Researcher: What surface does this minibinder cover? The target is the periplasmic component of an ABC-type phosphate/phosphonate transport system from Rhodobacterales.

Target sequence: MIAGLPMYDRPETAAANDRLWDLARSALQDCGIAAPDALARDIALWDLWLRDDLVLAQTCGLPYRWKLHDQVNLVGTPMHALDCPAGHYYSTIVAREDDPRADFSGATPAVNEARSQSGWSALLDWAEATGTTLAAPTLTGAHVYSAKAVAEARADLAAIDAVTWRMIRRWEPWARTLREVTHTSPTPALPYICARGVDAEVVYGAIEQAIIAMAEDDRALLGLTGITRLARSAYLDMPVPDPPNE

Starting binder: NKLTEEEKEELIKEFDKKLDELKEQYPDDDKKFSKEVFEYLDEVSDKVNRVYLKELQKFASENKVKLYMQWQ

Predicted complex (target, then binder):
Amino acid sequence: MIAGLPMYDRPETAAANDRLWDLARSALQDCGIAAPDALARDIALWDLWLRDDLVLAQTCGLPYRWKLHDQVNLVGTPMHALDCPAGHYYSTIVAREDDPRADFSGATPAVNEARSQSGWSALLDWAEATGTTLAAPTLTGAHVYSAKAVAEARADLAAIDAVTWRMIRRWEPWARTLREVTHTSPTPALPYICARGVDAEVVYGAIEQAIIAMAEDDRALLGLTGITRLARSAYLDMPVPDPPNE
Amino acid sequence: NKLTEEEKEELIKEFDKKLDELKEQYPDDDKKFSKEVFEYLDEVSDKVNRVYLKELQKFASENKVKLYMQWQ
Repeated sequence: MIAGLPMYDRPETAAANDRLWDLARSALQDCGIAAPDALARDIALWDLWLRDDLVLAQTCGLPYRWKLHDQVNLVGTPMHALDCPAGHYYSTIVAREDDPRADFSGATPAVNEARSQSGWSALLDWAEATGTTLAAPTLTGAHVYSAKAVAEARADLAAIDAVTWRMIRRWEPWARTLREVTHTSPTPALPYICARGVDAEVVYGAIEQAIIAMAEDDRALLGLTGITRLARSAYLDMPVPDPPNE
Repeated sequence: NKLTEEEKEELIKEFDKKLDELKEQYPDDDKKFSKEVFEYLDEVSDKVNRVYLKELQKFASENKVKLYMQWQ
């Protein structure tokens, strides 16, 4: 059995995620589900998500609606300490503090992953809604690298998962050189998943219990306030945009 | 855009050397070792495109090195 919570995992949050997993593991064991002693951190995301022995992982809404939806079970959706509906989040569009633009037409975006809801799909929706024509993006591999690319003028703006943006502001000194342009429209947050052979209802209950039992400081550090159920259609009815041209 | 085999080999050799150096520096402190690897990959993100970064992450995974802020 394998489990991983990679989406908000950095050296500063790893202990809080480990404590969350210890609580969830105990609840799973009480229900007779075999669970690994520790979260996996030495595995690439797509390899983790596609494990046939996956007890719990977190993925992005776009990978889920694009490919994972018929290969994994949807467990539930985290609730975050954000000003948006339950089980939703948004991206913060960031630019350099010394970039005074109100209109970013012609600007080069930095994008974490081609199949990112927060980094790509949300950016496209915002650009369309505002009539902004963006230049070809630079792909960076992570939101933190996208924000850094903007800070270092290798790109002009980036759409950053709002939970990750809080972490960047807290722990990256160069974040002081960035400003928030706007927030994108709320969409369903990064869903929890498990393998098809794992009982998603039991996993939901275990994670729910674990979040309730967490120390308040750990919940605050992770920006995690609970778990909720969104229908599969809340994810699947969202569009699958073409990836950035390379 | 596509790595040559020579470019990939050189990138992997540099990273492997860095992993050895960090393991020698922090032989009994897995948390510090993992943090230093994360900081190295963050620094490299300024110098390489996503394809090269993915190759380094794949190499790290094959060597049981912890990965942080994948995607995020």

Modeller: Two binder helices cover a target helix and its neighbouring loops, around target Y145, while the binder's tail reaches toward target M7 and D161. Structures and outcomes alike are computed rather than measured, with each effect drawn from a comparison of predicted interfaces.

Researcher: Would L to S at binder position 53 help or hurt the interaction?

Modeller: Hurt, the prediction says. Binder L53, in helix 3, rests against target Y145, and with serine the binder has no reliable placement. A small polar group probably cannot replace that nonpolar contact.

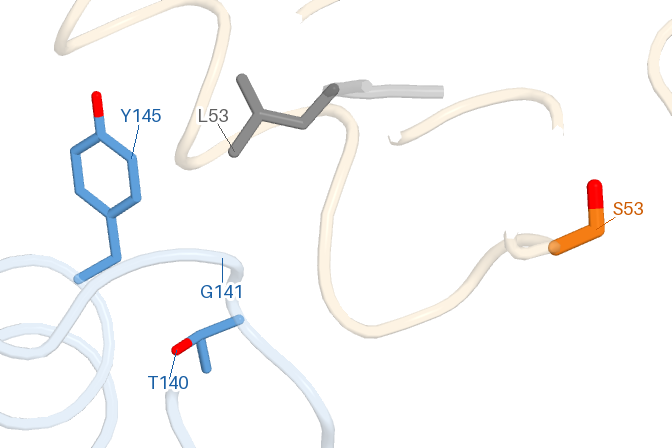
L to S at position 53 (old side chain gray, new orange), with target T140, G141 and Y145 in blue. Each close-up shows one of several predicted models, with close polar atoms joined by dashes; a bond that most other predictions lack is treated as absent in the text.

Researcher: Is the design with E to A at position 43 worse at binding than the parent sequence?

Modeller: No, it is predicted to be far better, and becomes the parent sequence. Binder E43, in helix 2, only grazes target K148, and alanine has no stable contact. The binder shifts, bringing its D46 against target T138 and T140 and its Q57 against target A44, while contacts including its K54 salt bridge to target E113 disappear. The benefit seems indirect.

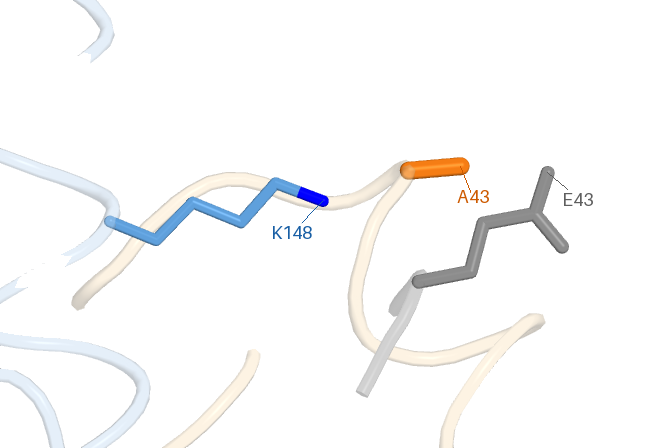
E to A at position 43, with target K148.

Researcher: Can you tell me whether binding gets worse or better with F to K at position 38?

Modeller: Far worse, as modelled. Binder F38, in helix 2, lies against target Y145, and the lysine design finds no convincing fit. This parent sequence may depend on that aromatic contact.

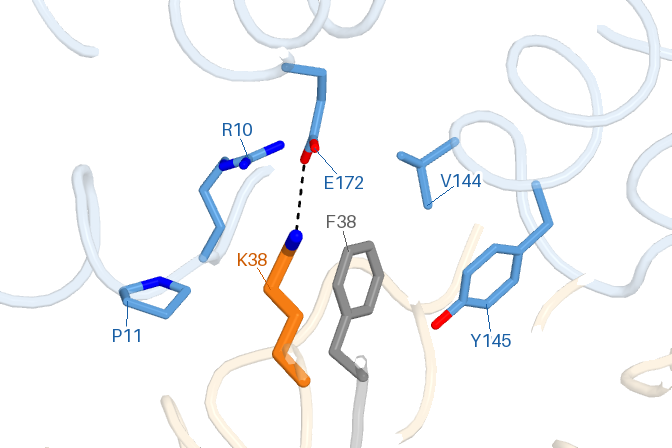
F to K at position 38, with target V144, Y145 and E172.

Researcher: Would N to R at position 49 help or hurt?

Modeller: It is predicted to help, and is kept. Binder N49, in helix 3, hardly reaches target T140 and Y145. Arginine hydrogen-bonds to the T140 backbone and lies along Y145, which apparently outweighs having the positive target R154 nearby.

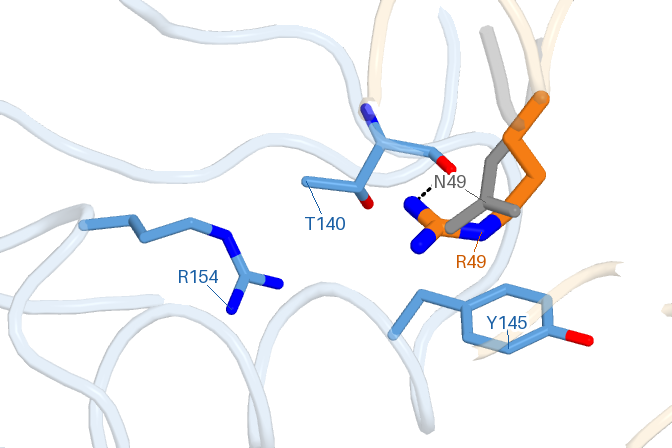
N to R at position 49, with target T140, Y145 and R154.

Researcher: Is Y to G at position 68 worse for binding?

Modeller: Yes, much worse in the prediction. Y68, in the binder's tail, nestles against target P11, A14 and R41. Glycine removes the ring and adds flexibility, either of which could explain why the placement becomes uncertain.

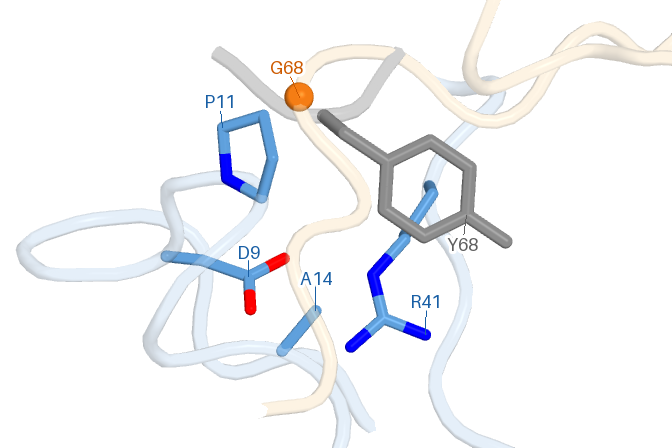
Y to G at position 68, with target P11, A14 and R41.

Researcher: Does binding get worse or better with D to Q at position 46?

Modeller: Far worse, by the computation. Binder D46, in helix 3, touches target T138 and T140 and forms a salt bridge with target R154. Glutamine yields no dependable pose, plausibly because it lacks the negative charge.

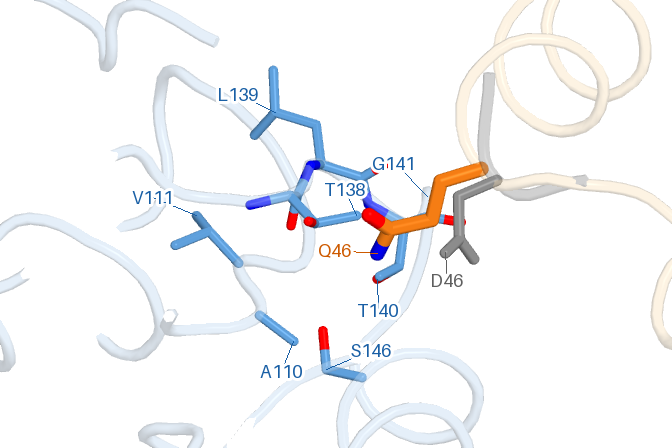
D to Q at position 46, with target T138, L139 and T140.

Researcher: Would D to L at position 42 help or hurt?

Modeller: Help greatly, the prediction says, so it joins the parent sequence. Binder D42, in helix 2, forms a salt bridge with target K148. Leucine gives that up but fits against both K148 and target Y145. Binder L41 also meets Y145, and binder K35 and F38 reach target P11 and E172 respectively, though binder M69 loses a backbone hydrogen bond. Nonpolar packing seems worth more here than the charge pair.

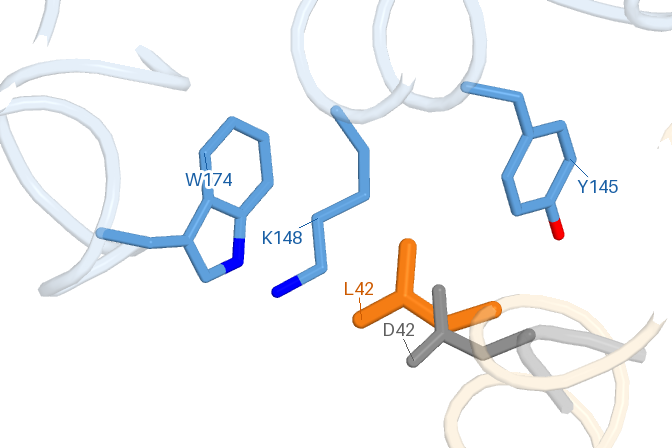
D to L at position 42, with target Y145, K148 and W174.

Researcher: Is the design with Q to K at position 72 a worse binder?

Modeller: Yes, it is expected to be far worse. Q72 ends the binder's tail, sitting against target M7, Y8 and L190 and hydrogen-bonding to target S118, H143 and D161. Its amide both donates and accepts hydrogen bonds, whereas lysine's side chain only donates, which may be why no clear pose emerges.

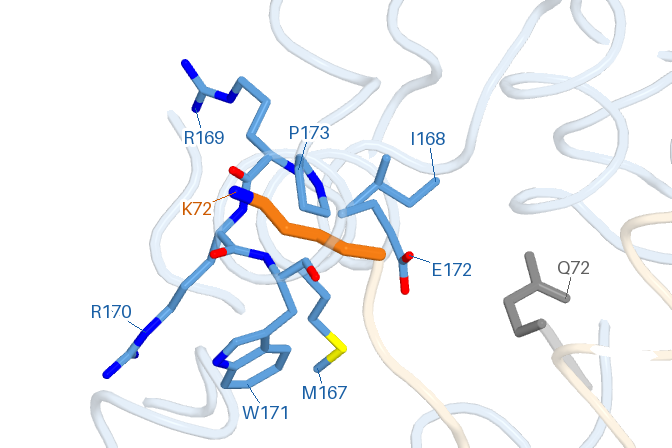
Q to K at position 72, with target M167, W171 and E172.

Researcher: Can you tell me which way binding goes with D to I at position 46?

Modeller: It gets much worse, as modelled. Isoleucine still touches target T138 and T140, and the binder even gains contacts with target D42 and A44. The salt bridge to target R154 is gone, however, again pointing to the charge.

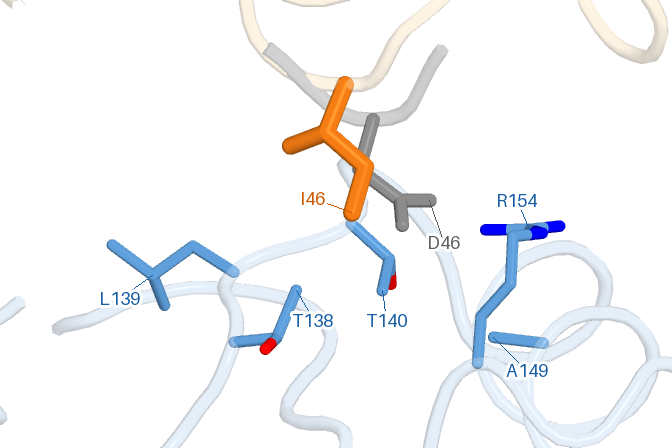
D to I at position 46, with target T138, T140 and R154.

Researcher: Would L to F at position 42 help or hurt?

Modeller: Hurt, in the prediction. Phenylalanine keeps target Y145 but trades target K148 for T140 and G141. Binder F38 leaves target E172, and binder Q70 loses its backbone hydrogen bond to target D9. The bulkier ring may disturb how the binder sits.

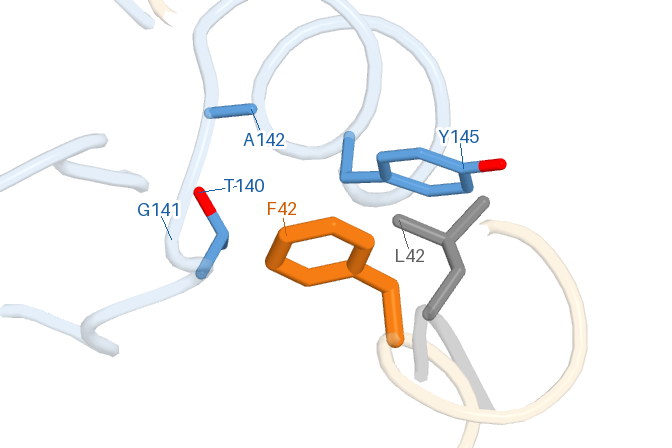
L to F at position 42, with target T140, G141 and Y145.

Researcher: Is K to Q at position 31 worse than the parent sequence?

Modeller: No, predicted binding is about equal, and the mutation is not kept. Binder K31, in helix 2, merely brushes target P11 and A14, and glutamine brushes P11. The tail loses contact with target P6 and L190 at no evident cost.

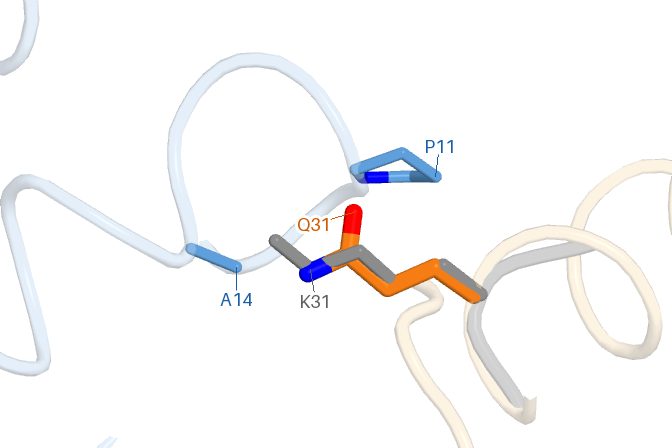
K to Q at position 31, with target P11 and A14.

Researcher: Does binding get worse or better with L to R at position 42?

Modeller: Far worse, by the computation. Leucine's fit against target Y145 and K148 gives way to an uncertain placement. Arginine is long and charged, and K148 may repel it.

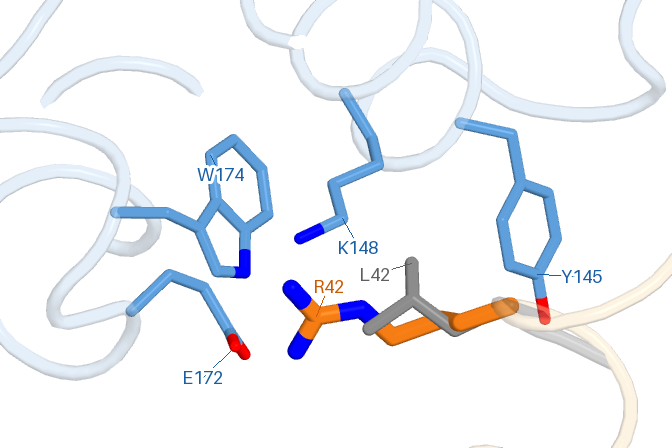
L to R at position 42, with target Y145 and K148.

Researcher: Would W to M at position 71 help or hurt?

Modeller: It is predicted to hurt badly. W71, in the binder's tail, presses against target P6 and L45, and the methionine design cannot be placed with confidence. Being nonpolar is apparently not enough without the broad, rigid ring.

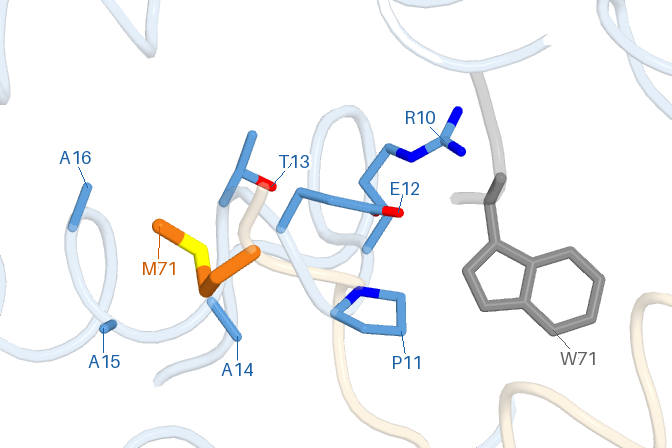
W to M at position 71, with target R10, P11 and A14.

Researcher: Is the design with Q to E at position 70 worse at binding?

Modeller: Yes, far worse, as modelled. Q70, also in the binder's tail, lies against target Y8 and R10, pairs backbones with target D9 and hydrogen-bonds to target T164. Glutamate has a similar shape yet gives no reliable pose, perhaps because a negative charge is costly to bury here.

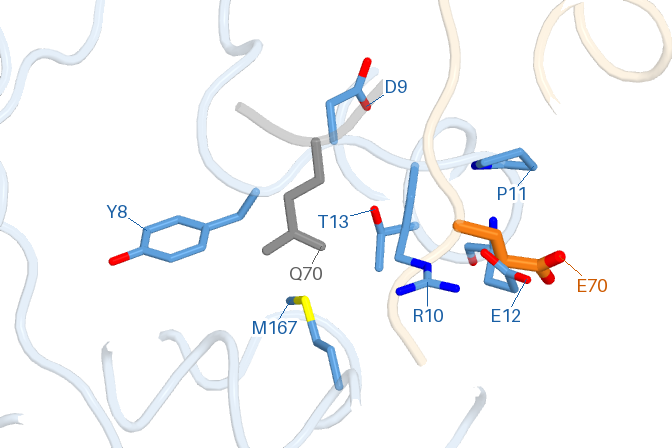
Q to E at position 70, with target Y8, D9 and R10.

Researcher: Can you tell me whether R to Y at position 49 makes binding worse or better?

Modeller: Much worse, the prediction says. Binder R49 spans target Y145 and the T140 backbone, while tyrosine leaves the fit in doubt. A stiff ring probably cannot copy arginine's flexible reach and hydrogen bond.

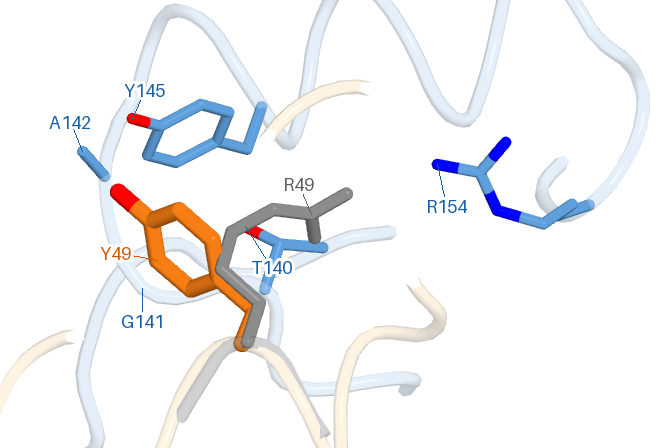
R to Y at position 49, with target T140, Y145 and R154.

Researcher: Would F to K at position 38 help or hurt in the current parent sequence?

Modeller: Neither, really, in the prediction, so phenylalanine stays. Binder F38 now touches target V144, Y145 and E172. Lysine swaps that packing for a salt bridge to E172, albeit near the positive target R10, which binder Y68 now contacts. The same mutation is very costly before the binder has R49 and L42, so their contacts with Y145 may make the ring dispensable.

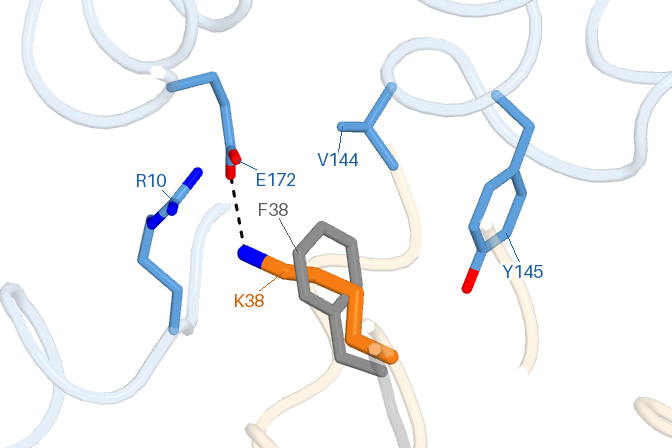
F to K at position 38, with target R10, Y145 and E172.

Researcher: Is D to F at position 46 worse for binding?

Modeller: Yes, it is computed to be far worse. Phenylalanine cannot reproduce aspartate's salt bridge to target R154, and no trustworthy pose appears. As with glutamine and isoleucine, the missing charge is the likely cause.

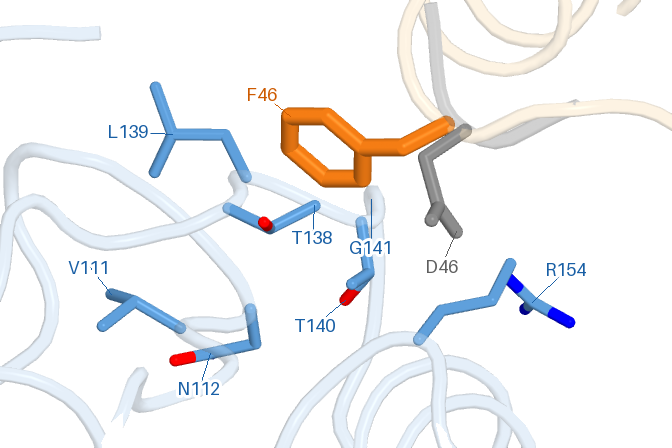
D to F at position 46, with target T138, T140 and R154.

Researcher: Which design comes out best?

Modeller: The one carrying E to A at position 43, N to R at position 49 and D to L at position 42. It has a confidently modelled interface and is predicted to bind far better than the start.

Its sequence: NKLTEEEKEELIKEFDKKLDELKEQYPDDDKKFSKEVFEYLLAVSDKVRRVYLKELQKFASENKVKLYMQWQ

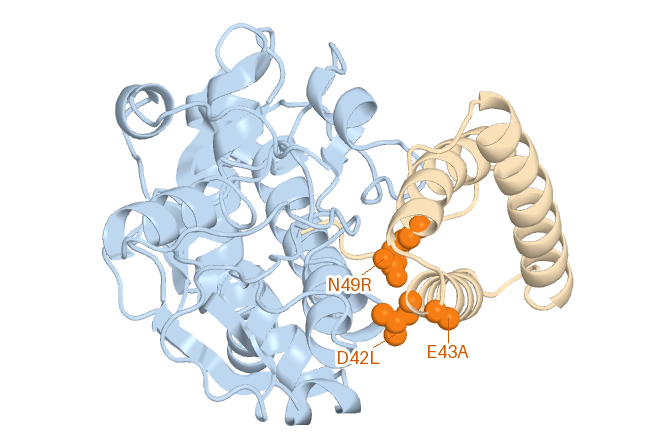
The whole complex, target pale blue and binder pale orange, with side chains that differ from the start as orange spheres.

Researcher: What does this target want from a binder?

Modeller: The predictions favor surrounding target Y145 with binder L42, L53 and R49, the arginine also reaching the target backbone. They favor negative aspartate at binder position 46, facing target R154, and alanine over glutamate at 43. In the binder's tail they favor aromatic Y68 and W71 and the neutral amides Q70 and Q72.

They disfavor uncharged replacements at binder position 46, charge or a bulky ring at 42, tyrosine at 49, smaller side chains at 53, 68 and 71, and charged replacements for the tail's glutamines. Position 31 tolerates glutamine, while 38 tolerates lysine only in the design where other residues cover target Y145 more fully.